Scientist: The target, a PqqD family protein from Bacteria candidate phyla, is: MNGNSIFIKKNKLTHRVQENAGMAFDTEKEILYEMNGIASEIFNQIDGKKTVGEIVDYFLSKYIGDKESITKDIYIQLHDFLKFGMIQFKDDFFQ

The starting nanobody, numbered sequentially along its chain, is: QVQLQESGGGLVQAGGSLRLSCAASGTWLYYHYSGWYRQAPGKEREFVAAITRRGLKAYADSVKGRFTISRDNAKNTVYLQMNSLKPEDTAVYYCAVLKEDDDTGESKIYWGQGTQVTVSS

Co-folded model of the target and the binder:
């Protein structure tokens, strides 16, 4: 994963936002995911079009804080989504 | 070396509650994925719940709304709160920690010894 990476959400995964939190359900694996408000916002930025760098830039423009810490947290969260199978690399989907 | 010690299992009536604990040593759970699996007699070990380094939680559909995973970083302990227990929840419950090597990207799963949960009807 680098700043040029593009992700898509896993097919058959639903996502709902309620009360500054997020819920996603993978109908294939039958797994319910719970995420906090920031994680849910990051998940909502994943559209198969934005690069990781563009997602980071969005959050850097929206939130006040240390730029390096914000960037690291976004990369960690994207890696967590990837590890749980909630997202995949766009190129892997079309293969 | 990573060591995981489960506790909190036992015998409980259907509809009851139990809280499982998994105390870790040799690593900090804050930096790793941790979770719970279970294995009933004659079945394969199945996923129950997991929590990531930043608190993303995952649950098997069979336990959603009844089980809650949490972590206490000060105690280096991961918990599974089990409510509305059913006989189908009877199994040995295993704590698991997934460590990723930052240099190689390789992952290793560490397991506890397991704790028995028996739910009587």
């Amino acid at each position: 994963m680098n700043g040029n990476s593009i992700f898509i959400k896993k097919n058959k995964l639903t996502h709902r936002v309620q009360e500054n939190a997020g819920m996603a359900f993978d109908t294939e694996k039958e797994i319910l995911y719970e995420m906090n408000g920031i994680a849910s916002e990051i998940f909502n930025q994943i559209d198969g079009k934005k690069t990781v760098g563009e997602i980071v830039d969005y959050f850097l423009s929206k939130y006040i804080g240390d730029k390096e810490s914000i960037t690291k947290d976004i990369y960690i969260q994207l890696h967590d989504f990837l590890k749980f199978g909630m997202i995949q690399f766009k190129d892997d989907f079309f293969q | 070396q990573v060591q995981l010690q489960e506790s909190g299992g036992g015998l409980v009536q259907a509809g009851g509650s139990l809280r499982l604990s998994c105390a870790a040593s040799g690593t900090w759970l804050y930096y790793h994925y941790s979770g719970w699996y279970r294995q009933a007699p004659g079945k394969e070990r199945e996923f129950v719940a997991a929590i990531t380094r930043r608190g993303l939680k995952a649950y098997a559909d069979s336990v959603k709304g009844r089980f809650t995973i949490s972590r206490d970083n000060a105690k280096n302990t991961v918990y599974l709160q089990m409510n509305s227990l059913k006989p189908e929840d009877t199994a040995v419950y295993y704590c698991a920690v997934l460590k990723e090597d930052d240099d190689t990207g390789e992952s290793k799963i560490y397991w506890g010894q397991g704790t028995q949960v028996t739910v009587s009807s």

Where do they meet?

Colleague: The structures and outcomes here all come from computation, not measurement. The nanobody's CDR2 lies against a target helix bearing D80, F81 and F84, and pairs its backbone with target strand residues L32 and E34. CDR1 also touches the helix, and CDR3 reaches target K83.

Scientist: Round one is L56I. This CDR2 leucine packs against target M35, D80, F81, F84 and M86.

Colleague: It ranks far worse, with no reliable binding pose. Isoleucine branches nearer the backbone, which may fit poorly among these particular neighbors.

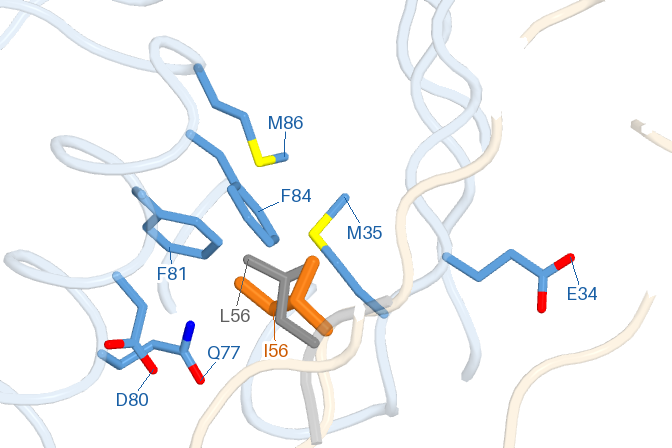
L56I near target M35, F81 and F84, with the old side chain gray, the new one orange and target residues blue. The close-ups each come from a single predicted structure, whose polar contacts are dashed; the text goes by what most predictions agree on, which may be fewer bonds.

Scientist: What about R54G, in CDR2? The arginine forms a salt bridge with target D73 and touches I76.

Colleague: It ranks better and becomes the baseline. The glycine backbone hydrogen-bonds to target D80, although binder R53 loses its salt bridge there. The loop may settle more comfortably without the arginine.

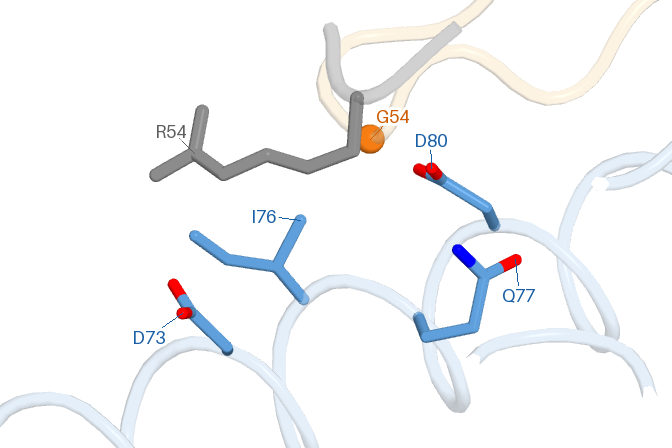
R54G with target D73, I76 and D80.

Scientist: Next is K57L, where the CDR2 backbone pairs with target E34.

Colleague: The ranking is essentially unchanged, so the baseline stays. Leucine keeps the backbone bond, suggesting that the lysine's charge is dispensable.

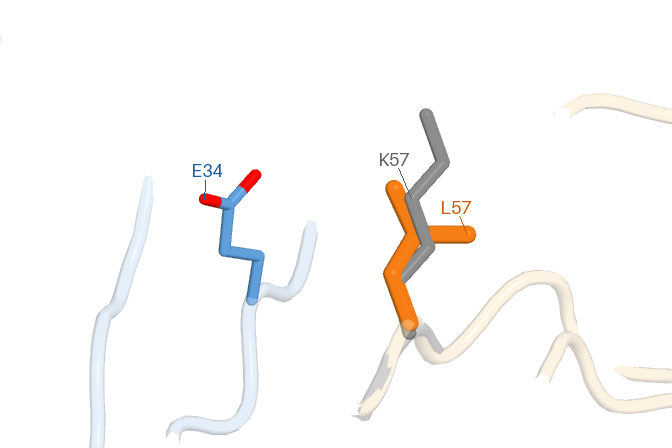
K57L beside target E34.

Scientist: And G54R+K57I+L98V? The first two positions bond to target D80 and E34, while L98 in CDR3 only grazes K83.

Colleague: Expect a much weaker binder, with no dependable pose. Restoring the arginine undoes an earlier gain, but the other replacements could contribute too.

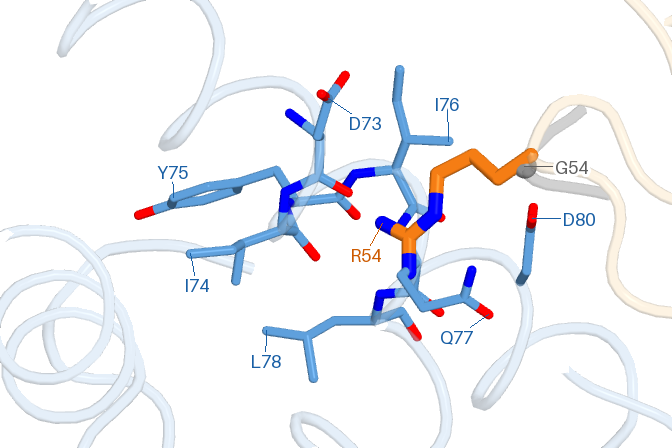
G54R overlaid on the baseline's pose, near target D73, I76 and D80.

Scientist: R53A shortens a CDR2 arginine that now rests on target I76.

Colleague: That is predicted to destabilize the complex. Alanine merely brushes target D80, so the arginine's long chain probably provides useful packing.

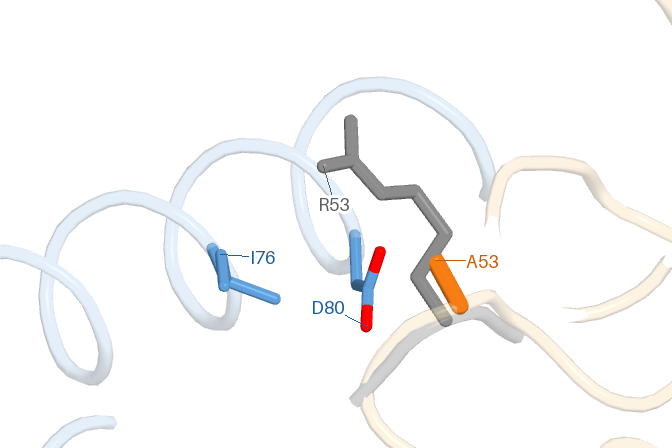
R53A with target I76 and D80.

Scientist: How does T52L fare? This CDR2 threonine hydrogen-bonds to target D80 and packs against D80 and F84.

Colleague: It ranks worse. Leucine retains the packing but has no hydroxyl for the bond, and binder Y33 loses its contacts with target D80 and F84. A small polar group seems better suited here.

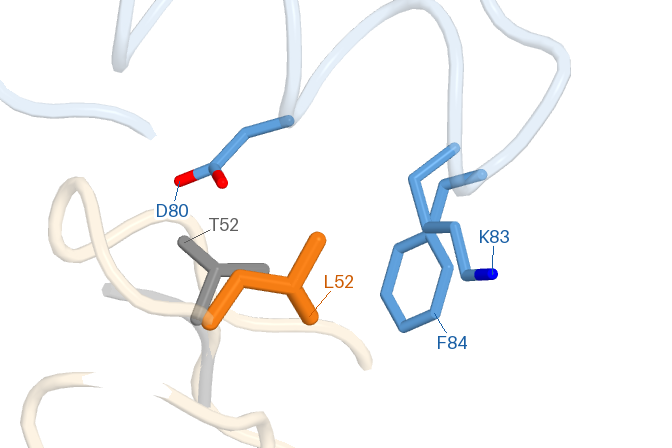
T52L among target D80, K83 and F84.

Scientist: Then L56I+Y59L, both in CDR2. L56 occupies the patch around target F81, and Y59 pairs with the backbone of target L32.

Colleague: The pair is expected to be a weaker binder. L59 keeps the pairing and touches target E34, but I56 reaches only F81 and F84. Reduced packing may matter, though neither replacement is isolated against this baseline.

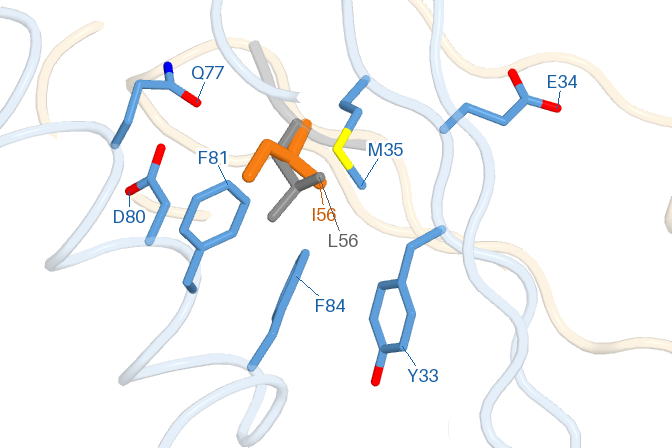
L56I with target M35, F81 and F84.

Scientist: What does G54L do to the glycine that bonds to target D80?

Colleague: It ranks about level, and glycine stays. Leucine packs on target D73, I76 and Q77 and makes a backbone bond to N36, while binder Y33 and L56 each lose a contact. Bulk alone therefore seems not to explain arginine's poorer showing.

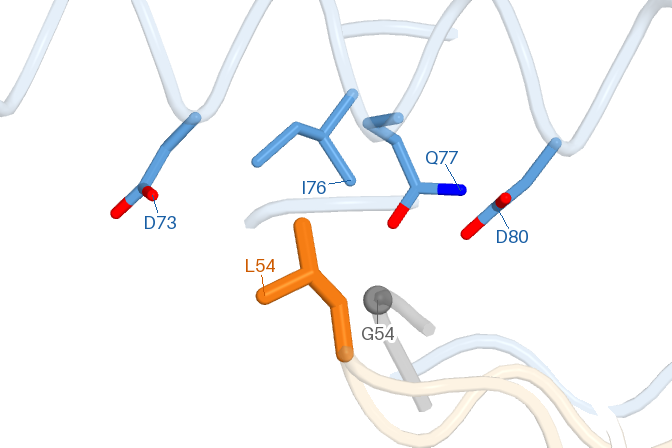
G54L beside target D73, I76 and Q77.

Scientist: L56T puts threonine where leucine touches target M35, F81 and their neighbors.

Colleague: It ranks worse. Threonine hydrogen-bonds to target Q77 but packs only against F84. The bond apparently cannot repay the lost hydrophobic contact.

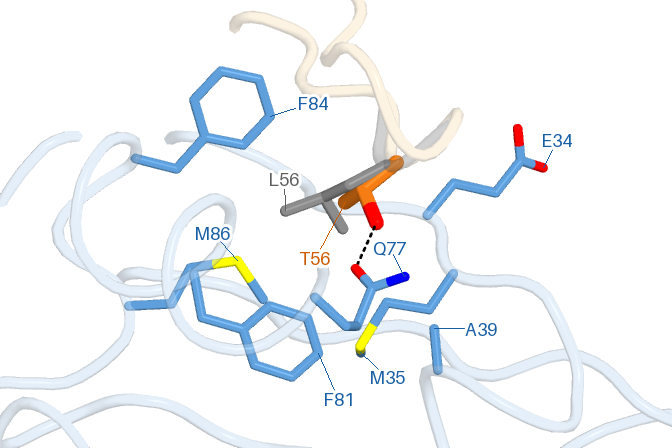
L56T with target Q77, F81 and F84.

Scientist: Now Y33V+L56K. Binder Y33, in CDR1, bonds to target D80 and packs on K83 and F84, while L56 sits in that same hydrophobic patch.

Colleague: This is predicted to destabilize the complex severely, leaving no credible pose. Burying a charge among phenylalanines is a plausible cause, but valine's share is unknown.

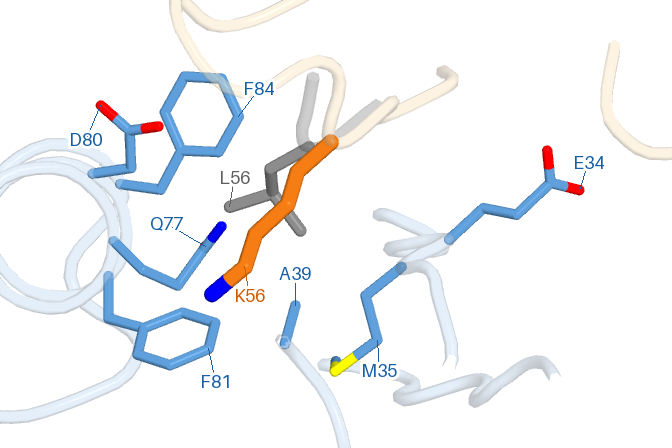
L56K overlaid on the baseline's pose, near target M35, F81 and F84.

Scientist: What about G55T, at a CDR2 glycine that only skims target E34 and D80?

Colleague: The prediction is a weaker binder. Threonine bonds to and packs on target N36, but binder L56 loses touch with target M35. The side chain may nudge the loop out of place.

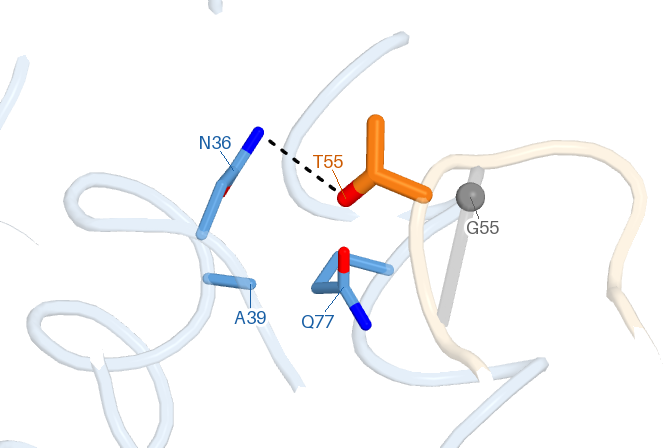
G55T near target N36, A39 and Q77.

Scientist: Take Y33Q+S107E. Binder Y33 contacts target D80, K83 and F84, and S107 in CDR3 hydrogen-bonds to K83.

Colleague: Together they are predicted to stabilize the complex, and they become the baseline. Q33 touches only target F84, while E107 forms a salt bridge with K83. Binder L56 trades target M35 and F84 for target Y33. The charge pairing may help, but the credit cannot be divided.

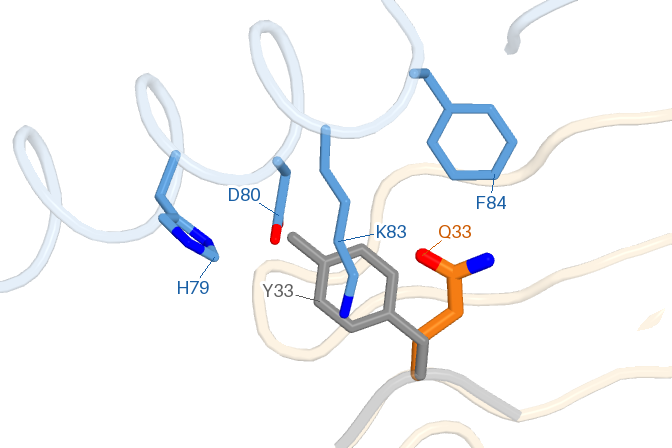
Y33Q with target D80, K83 and F84.

Scientist: And T52I+Y59F? T52 bonds to target D80, and Y59 pairs with target L32.

Colleague: It ranks much worse, and no trustworthy pose emerges. Both replacements remove a hydroxyl. Losing the one at 52 would echo T52L, although either could be responsible.

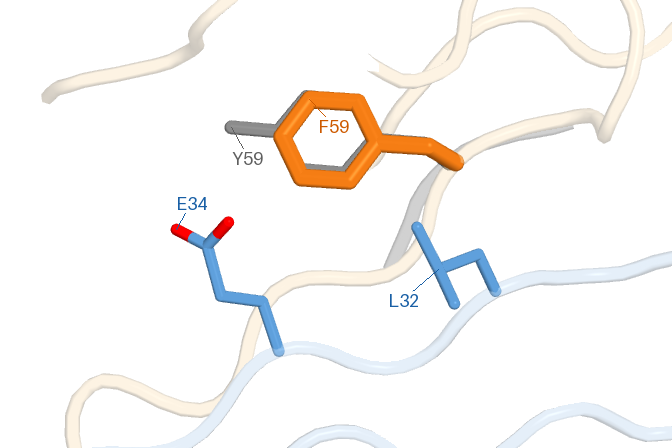
Y59F beside target L32 and E34.

Scientist: Y59N changes only that tyrosine, with its backbone bond to target L32.

Colleague: It is expected to be a far weaker binder. The bond survives, so the contacts don't explain the drop. Perhaps tyrosine supports the nanobody's own structure.

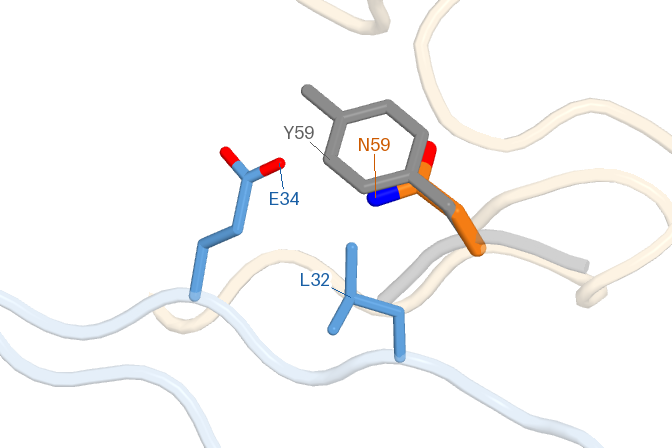
Y59N beside target L32 and E34.

Scientist: Consider K57R+Y59L+E107Y. K57 pairs with and packs on target E34, Y59 pairs with L32, and E107 forms the salt bridge with K83.

Colleague: This ranks far worse. Both backbone bonds persist and R57 gains a salt bridge with target E34, but Y107 finds no lasting contact. Losing the K83 bridge, the tyrosine at 59, or both may outweigh the gain.

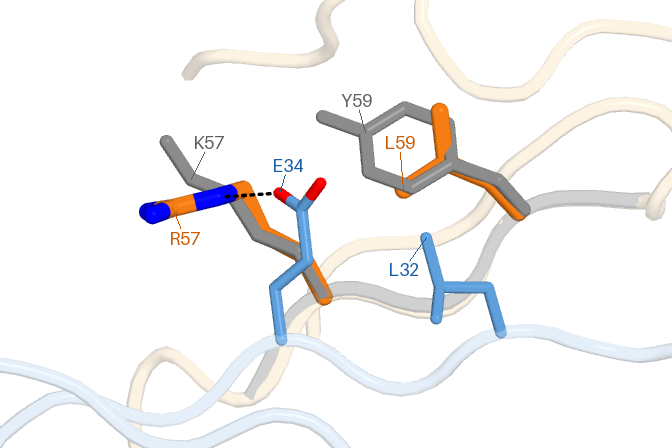
Y59L and K57R with target L32 and E34.

Scientist: What about T52S+L56I+K57L? T52 bonds to target D80, L56 packs on target Y33, D80, F81 and M86, and K57 pairs with E34.

Colleague: The combination is expected to be a stronger binder and becomes the baseline. S52 and L57 preserve the hydrogen bonds. I56 gives up target M86 but gains F84, which binder A50 now touches too. Since L56I ranks poorly in earlier backgrounds, its fit probably depends on its neighbors. The smaller serine might make room, though no variant isolates that.

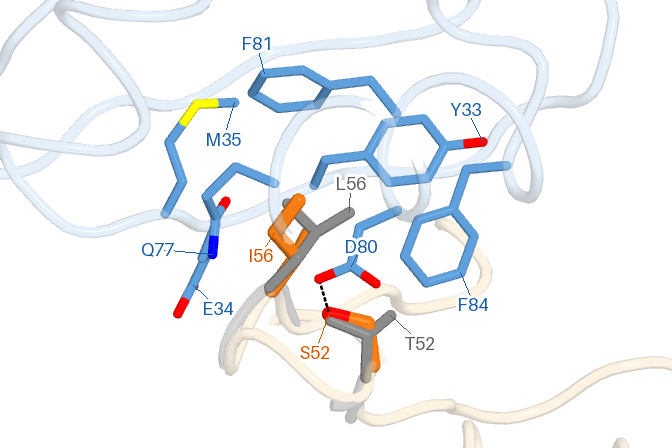
L56I and T52S near target Y33, D80, F81 and F84.

Scientist: Which design is best overall?

Colleague: The one carrying Y33Q+T52S+R54G+L56I+K57L+S107E. It ranks far better than the start, and its interface is predicted with confidence: QVQLQESGGGLVQAGGSLRLSCAASGTWLYYHQSGWYRQAPGKEREFVAAISRGGILAYADSVKGRFTISRDNAKNTVYLQMNSLKPEDTAVYYCAVLKEDDDTGEEKIYWGQGTQVTVSS

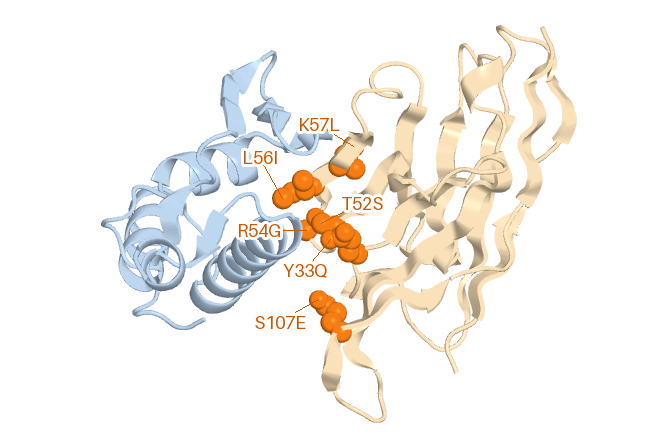
The final complex, with the target pale blue, the binder pale orange and side chains that differ from the start as orange spheres.

Scientist: So what does this target want from a binder?

Colleague: The predictions favor a CDR2 that grips the helix while pairing with the strand. That means a small hydroxyl side chain at binder 52 for target D80, and leucine or, with suitable neighbors, isoleucine at 56 against target F81 and F84. They also favor arginine at 53 over target I76, glycine or leucine at 54, and glycine at 55.

Binder 57 and 59 supply backbone bonds to target E34 and L32. Lysine or leucine serves at 57, whereas every variant without tyrosine at 59 ranks worse. Glutamate at 107, facing target K83, is favored together with glutamine at binder 33. Framework F47, D61 and K64 add contacts with target I31, E30 and L32, but remain untested.

The predictions argue against large nonpolar residues at 52, arginine at 54 and polar or charged residues at 56. A new hydrogen bond or salt bridge is no guarantee of a gain when packing or other bonds are lost.